# Side-chain replacements in a minibinder against a DUF4326 domain-containing protein

The binder covered a surface of a DUF4326 domain-containing protein from Pseudomonadota where a helix bearing charged side chains met a loop rich in hydrophobic residues and threonines. All structures and binding effects described here were computed, and none was measured.

Target sequence: MTPKRIQLRRARGWRMPENTVKVDRSTPWGNPFITGKHGTRAECVELYRGLMAGFICLTTFNADKQKAAREHVIHHIDELRGKNLACWCPPDAPCHADVLLEIANREETP

Starting binder, 74 residues: NKKEKYLKIKNELKELAEEVQEMEEKFVEKYIKEFKKNPSKEVEKKYEKIARKFIKIMVLLYKMIRKYEKRIKQ

Predicted structure:
């Protein structure tokens, strides 16, 4: 089964599926780029993607948070391999969880 | 050939991104100096507006660079 993004819900009776890790802002996996403050949702996901590729954004004035987020991913990303990733974003909206899915499940062939 | 053209475009975009980042570095240095002298909301707002433009430019450049990286791999 291919790991996928799962939407967190507050509905009565909803339970997080097995083999699923929460990656919202309450966790160290959160996106340091804030929708509305640093850009649109799509722009903040693109900034996150750039961050994971090694690009620190200077003009958001939160480089320490960016470095911490990237350090967490570098050291812990294997924990997410083969796992579904849960966040609050609507299923059809861009989300930093999509970036995490790509990194965690990347095939490493030389 | 097509891959060679894509590589040239990608490299030009990377060079432009580096130039914009150099401008960002100078901009950040200027802001830090001015805010140290006058830690006011007026200084913050002045620099926030410009910072947002840099963010838009860099997002666009990174998206374009990634687009051409994908084309080269195909």
């Amino acid at each position: 089964m291919t790991p996928k993004r799962i939407q967190l819900r507050r509905a009565r009776g909803w339970r997080m599926p097995e083999n699923t890790v929460k990656v919202d802002r309450s966790t160290p996996w959160g996106n340091p780029f804030i929708t509305g403050k640093h850009g649109t949702r799509a722009e903040c996901v693109e900034l996150y993607r750039g961050l994971m590729a090694g690009f620190i954004c200077l003009t958001t004035f939160n480089a320490d948070k960016q470095k911490a987020a990237r350090e967490h991913v570098i050291h812990h990303i294997d924990e997410l391999r083969g796992k579904n990733l849960a966040c609050w974003c609507p299923p059809d909206a861009p989300c930093h969880a999509d970036v995490l899915l790509e990194i965690a499940n990347r095939e490493e062939t030389p | 050939n097509k891959k060679e053209k894509y590589l040239k475009i990608k490299n030009e975009l990377k060079e432009l991104a580096e130039e914009v980042q150099e401008m960002e570095e100078k901009f950040v240095e200027k802001y830090i100096k001015e805010f140290k002298k006058n830690p006011s909301k007026e200084v913050e707002k002045k620099y926030e507006k410009i910072a947002r433009k840099f963010i838009k430019i860099m997002v666009l450049l990174y998206k374009m660079i990634r687009k051409y990286e994908k084309r080269i791999k195909q």

The target helix presented E43, E46, L47, R49 and G50, and the loop segment ran from F55 to F61, with H38 nearby on another loop. Binder helix 1 lay along target L58, T59 and F61, while binder helix 2 spanned both loop and helix. Each mutant was made from the best design so far, termed the parent, and compared with it. Residues belong to the binder unless marked as the target's.

## Contacts along the target loop and helix

F27N+A51E+F54W replaced three residues that all rested against target T59. The mutant complex was predicted to bind far less tightly than the parent. No reliable binding geometry emerged, so new contacts could not be assigned. Added polarity, charge and bulk may together have disrupted the nonpolar enclosure around the threonine.

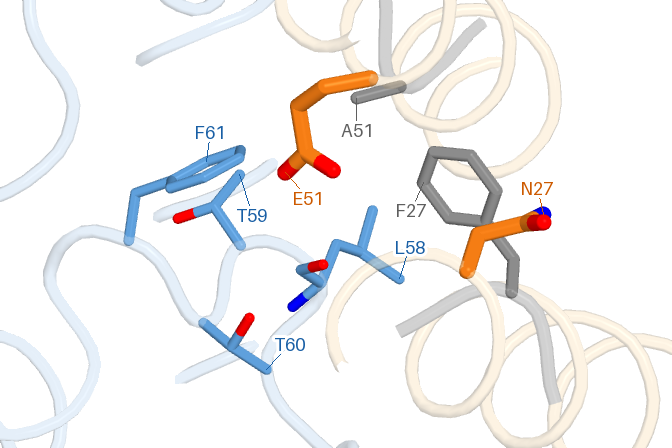
A51E and F27N near target L58 to F61, with old side chains in gray, new ones in orange and target residues in blue. Throughout, dashed lines are the polar contacts of just the one model drawn; only those that persist from model to model count as bonds in the text.

In E25R+K56Y+K63A, the original E25 lay against target L58, K56 grazed target E43, and K63 rested on target E46. With these replacements in place, modelled binding was much weaker than for the parent. R25 and Y56 made similar contacts, but A63 scarcely reached target E46. Removing two lysines beside target glutamates probably reduced charge complementarity.

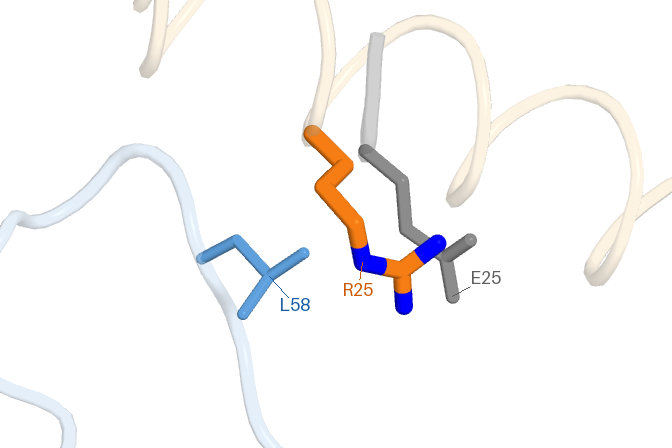
E25R beside target L58.

F27R+V28T+Y62F altered the contacts of F27 with target T59, V28 with target L58 and F61, and Y62 with target F55. The combination counted as a loss for predicted binding. F62 touched target G50 as well as F55, but R27 had no stable partner, T28 only brushed target T59, and F54 lost its contact. Poorer loop packing apparently outweighed gains at E24 and M58.

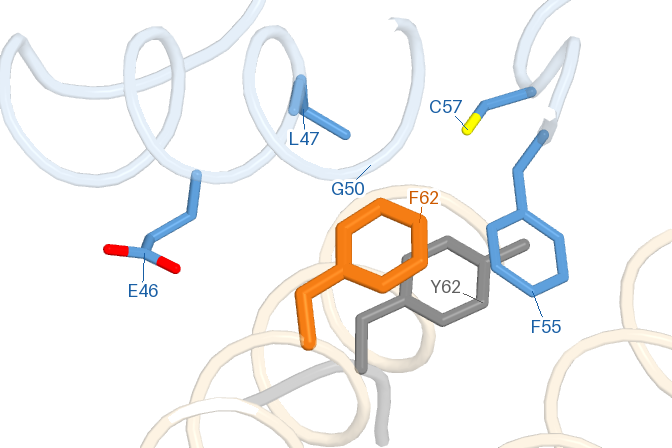
Y62F among target E46, L47, G50, F55 and C57.

Y31L+F54Y+K63E changed residues touching target F61, T59 and E46, respectively. The resulting complex was computed to be much less tightly bound than the parent. All three contacts persisted, but E63 placed a negative charge next to target E46. Repulsion was a plausible cause, although it was not separated from the other replacements.

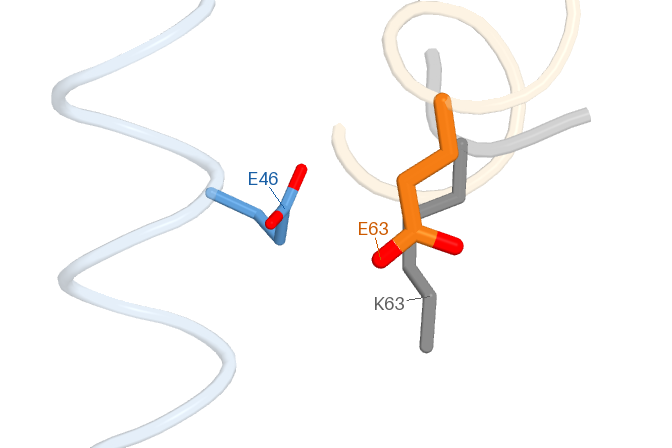
K63E beside target E46.

K56Y+K63N exchanged the lysines that skimmed target E43 and leaned on target E46. With this pair in place, predicted binding was far weaker than for the parent, and the binder could not be placed with confidence. The result was consistent with a need for positive charge opposite these glutamates.

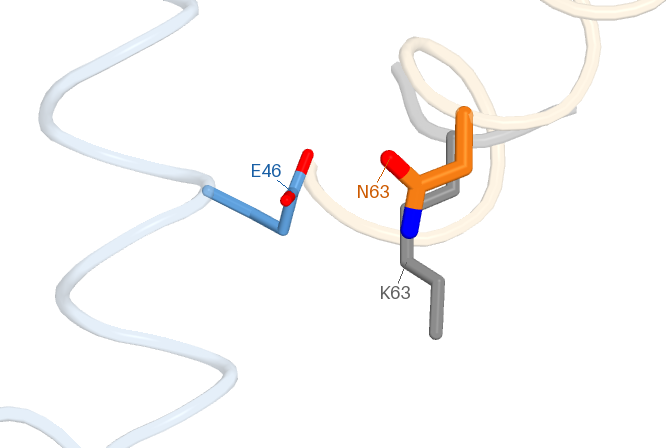
K63N beside target E46.

R52F+I55L replaced R52, which had no persistent target contact, and I55, which sat against target L47 and T60. This mutant was a large setback for modelled binding. F52 found no partner, while L55 kept target L47 but exchanged target T60 for H38. Altered branching or the lost positive charge could have been responsible.

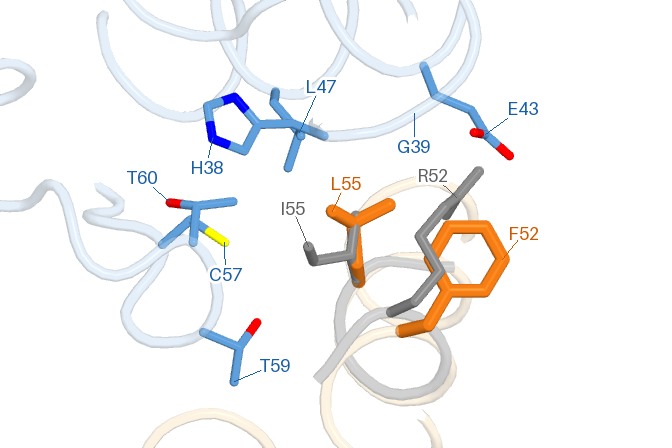
I55L and R52F near target H38, E43, L47 and T60.

F27N+F54T+R66Y removed both phenylalanines on target T59, along with an arginine that formed a salt bridge to target E46 while lying against the like-charged target R49. The complex was predicted to hold together far less tightly than the parent. Y66 touched target R49 and hydrogen-bonded to target E102, and E24 gained bonds to the loop backbone. However, N27 and T54 made no lasting contacts, and the new bonds seemingly could not offset the missing aromatic packing and salt bridge.

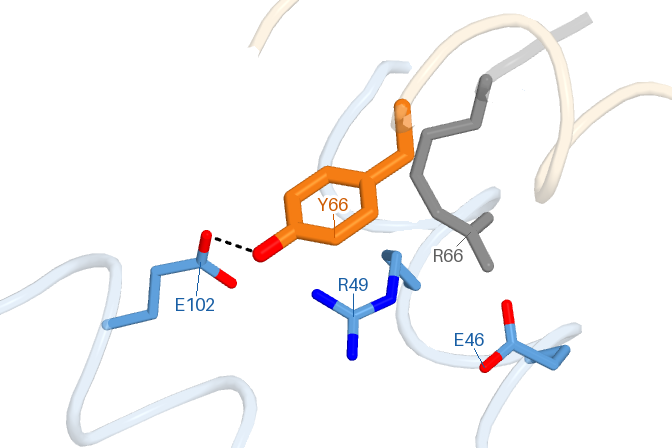
R66Y with target E46, R49 and E102.

R52V+K56T involved two peripheral residues, of which only K56 touched the target, lightly, at E43. With both replaced, computed binding was much weaker than for the parent, and no dependable arrangement was obtained. The sparse original contacts did not explain this, although longer-range attraction to the acidic target helix may have mattered.

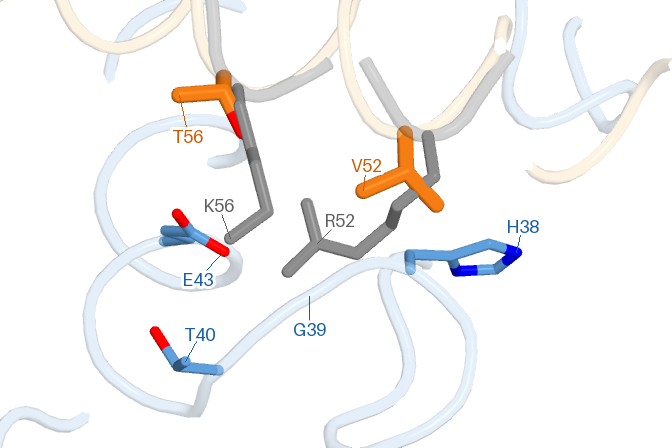
R52V and K56T near target H38, G39, T40 and E43.

In E24I+K56R, the original glutamate packed against and hydrogen-bonded to target T59, while the lysine grazed target E43. The pair amounted to a major loss in predicted affinity, and the binder's position was left uncertain. Because arginine preserved the charge whereas the isoleucine side chain could not hydrogen-bond, E24I was the likelier cause, though it was not tested alone.

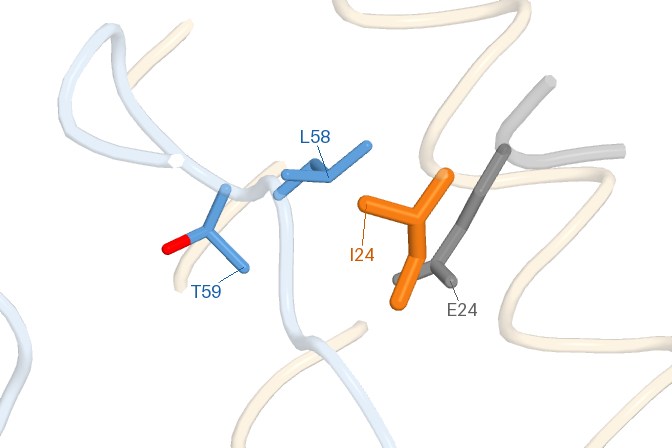
E24I beside target L58 and T59.

Y31L+A51Q+R52N changed Y31 on target F61, A51 on target T59 and the unengaged R52. The modelled complex bound far less tightly than the parent and had no well-defined geometry. Glutamine may have crowded a space suited to alanine, as glutamate may have done earlier, and a positive charge was again removed.

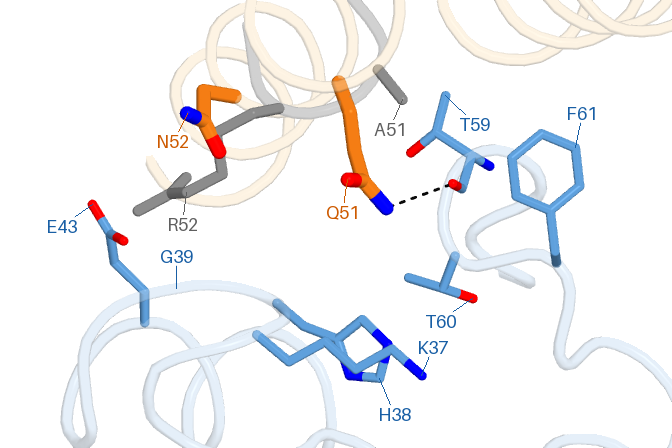
A51Q and R52N near target H38, E43, T59, T60 and F61.

R52L+F54L+I55M replaced the same free arginine, F54 on target T59, and I55 on target L47 and T60. With these in place, binding was expected to be weaker than for the parent. L54 still met target T59, while M55 contacted target L47 and C57. Hydrophobic character alone appeared insufficient, whether because shape mattered or because the arginine's charge did.

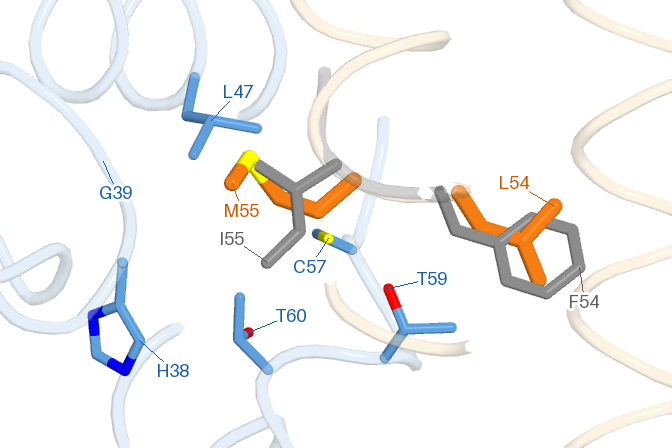
I55M and F54L with target L47, C57, T59 and T60.

## Target F55 to L58 and the centre of the interface

A17L+E25Q changed two helix 1 residues: A17, which had no regular target contact, and E25, which lay on target L58. This mutant was a large gain for predicted binding and replaced the starting design as the parent. L17 reached target F55, and Q25 retained target L58. E24 also gained hydrogen bonds to the backbone of target L58 and T59, and I55 touched target H38. Leucine probably extended the hydrophobic interface, while glutamine removed a charge beside a nonpolar residue, but their contributions were not separated.

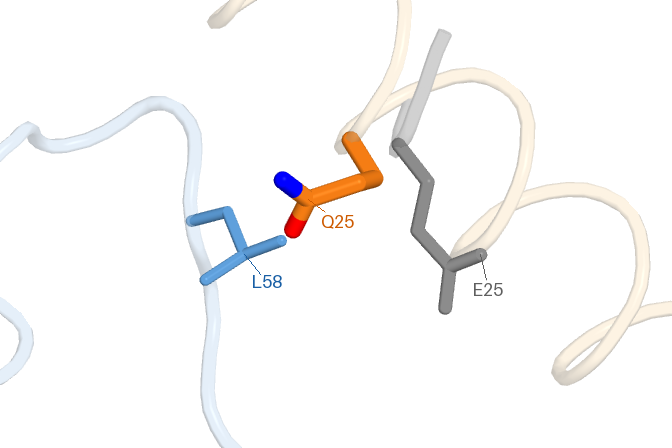
E25Q beside target L58.

L17P+V59A replaced the new leucine on target F55 and a valine spanning target E43, E46 and L47. The complex was computed to bind much less tightly than the parent. P17 still touched target F55, but A59 lost target E46. Although Q21 gained a hydrogen bond to the loop, E24 lost its bond to the target T59 backbone, and the parent's salt bridge between K56 and target E43 disappeared. Proline may have distorted helix 1 while alanine left the interface underfilled.

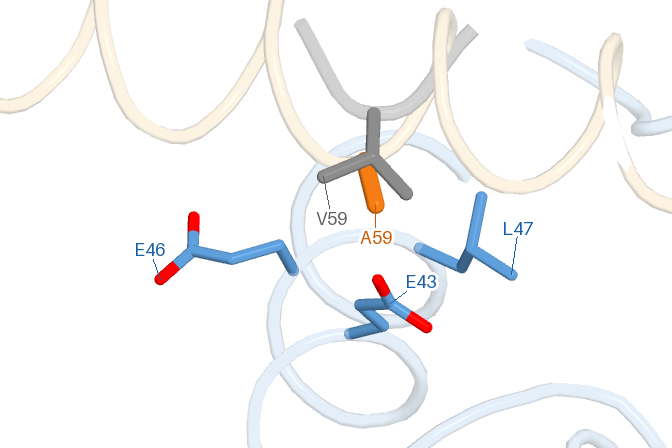
V59A with target E43, E46 and L47.

In I55T+V59I, the original isoleucine touched target H38, L47 and T60, and the valine touched target E43, E46 and L47. With this pair in place, modelled binding was weaker than for the parent. I59 kept the valine's partners, while T55 retained target L47 and hydrogen-bonded to target T59. Further bonds appeared at Q21 and A51, but presumably did not repay lost nonpolar packing at position 55 or crowding at 59.

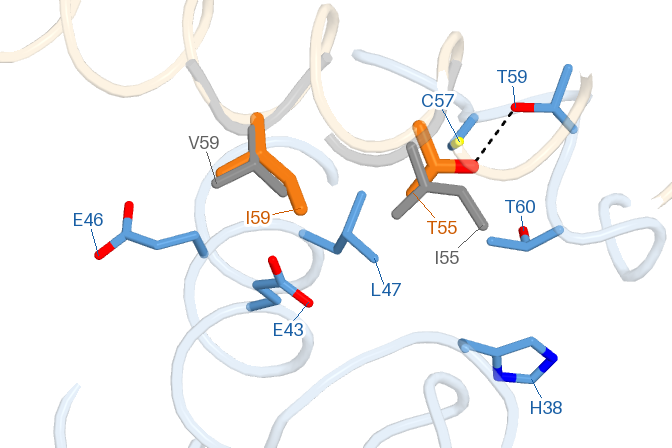
I55T and V59I among target H38, E43, E46, L47, T59 and T60.

Q21H+Y47K+M58I altered loosely engaged residues: Q21 brushed target F55, I56 and L58, Y47 had no stable contact, and M58 grazed target I56. The combination improved predicted binding and became the parent. H21 hydrogen-bonded to the target I56 backbone and lay against target L58, K47 met target F61, and I58 lightly touched target L47, C57 and T59. A firmer hold along the loop probably outweighed the loss of the K56 salt bridge to target E43, though no single replacement could be credited.

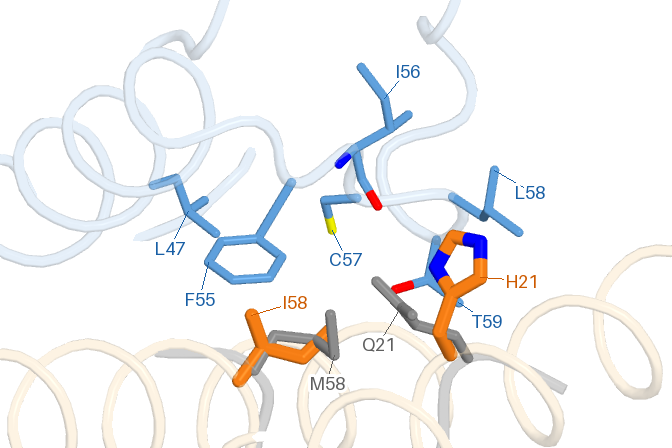
Q21H and M58I with target L47 and F55 to T59.

## The charged rim and both ends of the loop

R52L+R66V removed two arginines that, in this parent, formed salt bridges to target E43 and E46, respectively; R66 also touched target R49. The mutant complex was predicted to bind less tightly than the parent. L52 settled against target H38, and V66 had no consistent partner. The new nonpolar contact apparently did not make up for the lost charge pairs.

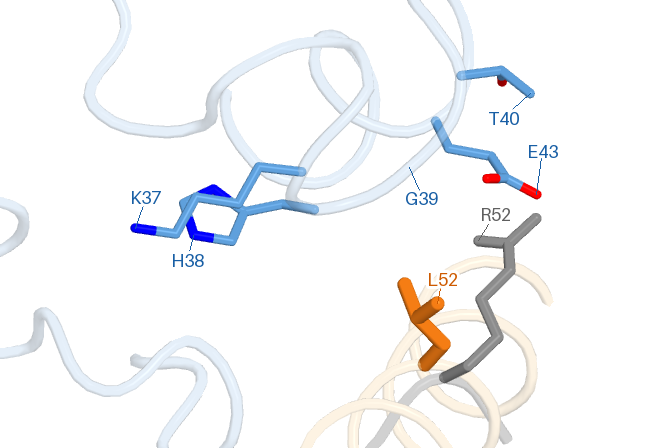
R52L near target K37 to T40 and E43.

H21N+K45R+K73A replaced the histidine that engaged the target I56 backbone and target L58, plus two lysines without lasting target contacts. With these in place, computed binding was about the same as for the parent, which was retained. N21 only skimmed target I56 and L58, and R45 and A73 remained unengaged. The histidine's hydrogen bond therefore seemed dispensable, unless the other replacements compensated.

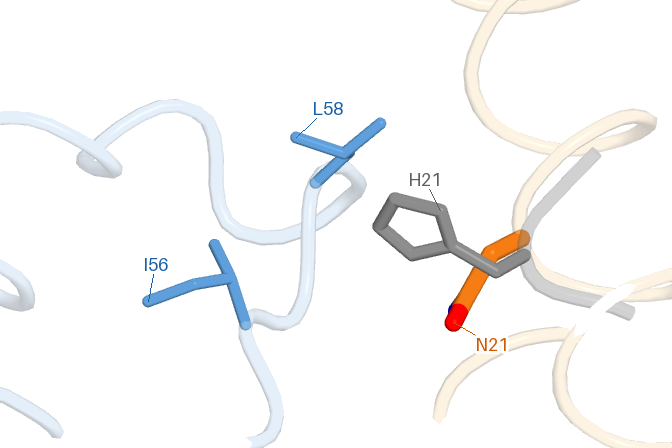
H21N beside target I56 and L58.

Q25Y+K47V changed residues resting on target L58 and F61, respectively. The pair was unfavorable for predicted binding. Both contacts survived and V28 gained target T59, but H21 lost its bond to the target I56 backbone. Since that bond had seemed dispensable, a shift in loop packing around the bulky tyrosine, or loss of the lysine's charge, may have mattered more.

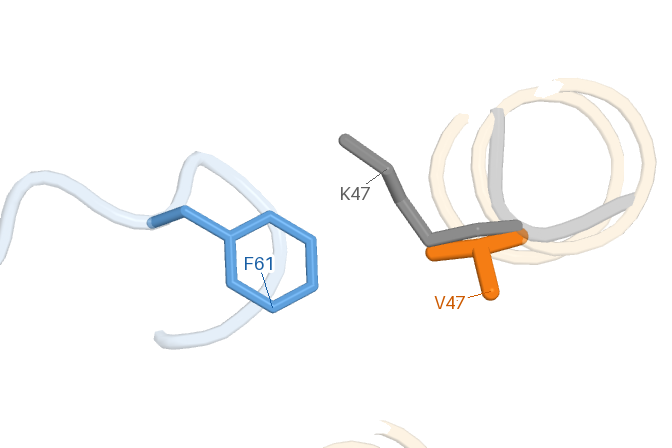
K47V beside target F61.

H21F+F54E+V59A replaced H21 at target I56 and L58, F54 at target T59, and V59 at target E43, E46 and L47. The modelled complex was far less tightly bound than the parent. F21 contacted target F55 while L17 lost it, E54 lay against target T59, and A59 retained only target E43. Despite added contacts at E24 and I58, competition with L17, a partly buried charge and thinner packing could each have contributed.

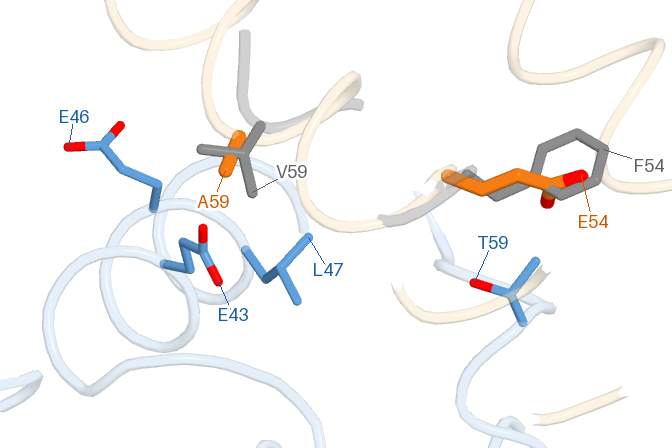
V59A and F54E with target E43, E46, L47 and T59.

## The interface as a whole

The best design carried A17L+Q21H+E25Q+Y47K+M58I and was predicted to bind far more strongly than the starting binder, with a confidently modelled interface.

Final binder: NKKEKYLKIKNELKELLEEVHEMEQKFVEKYIKEFKKNPSKEVEKKKEKIARKFIKIIVLLYKMIRKYEKRIKQ

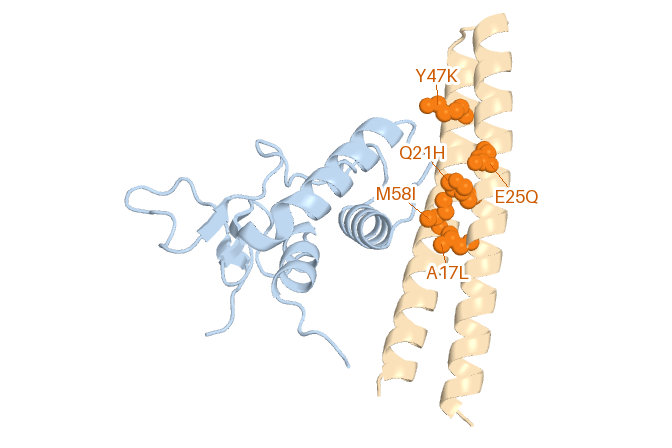
The final complex, with the target in pale blue, the binder in pale orange and side chains that differ from the start as orange spheres.

The predictions favored broad, largely nonpolar coverage of the target loop, although every preference was inferred from combined replacements. L17 and Y62 covered target F55, neutral Q25 and V28 met target L58, and Y31 and K47 met target F61. Target T59 was best served by aromatic F27 and F54, a small A51, and hydrogen bonds from E24. Position 21 accommodated polar histidine or asparagine.

Near target L47 and T60, the predictions favored the branched hydrophobic side chains of V59 and I55, flanked by positive R52, K56, K63 and R66 opposite target E43 and E46. They disfavored mutants that removed or reversed those charges, put polar residues into the enclosure around target T59, reshaped positions 55 and 59, or introduced proline into helix 1. Extra hydrogen bonds did not rescue predicted binding when the central nonpolar packing was lost.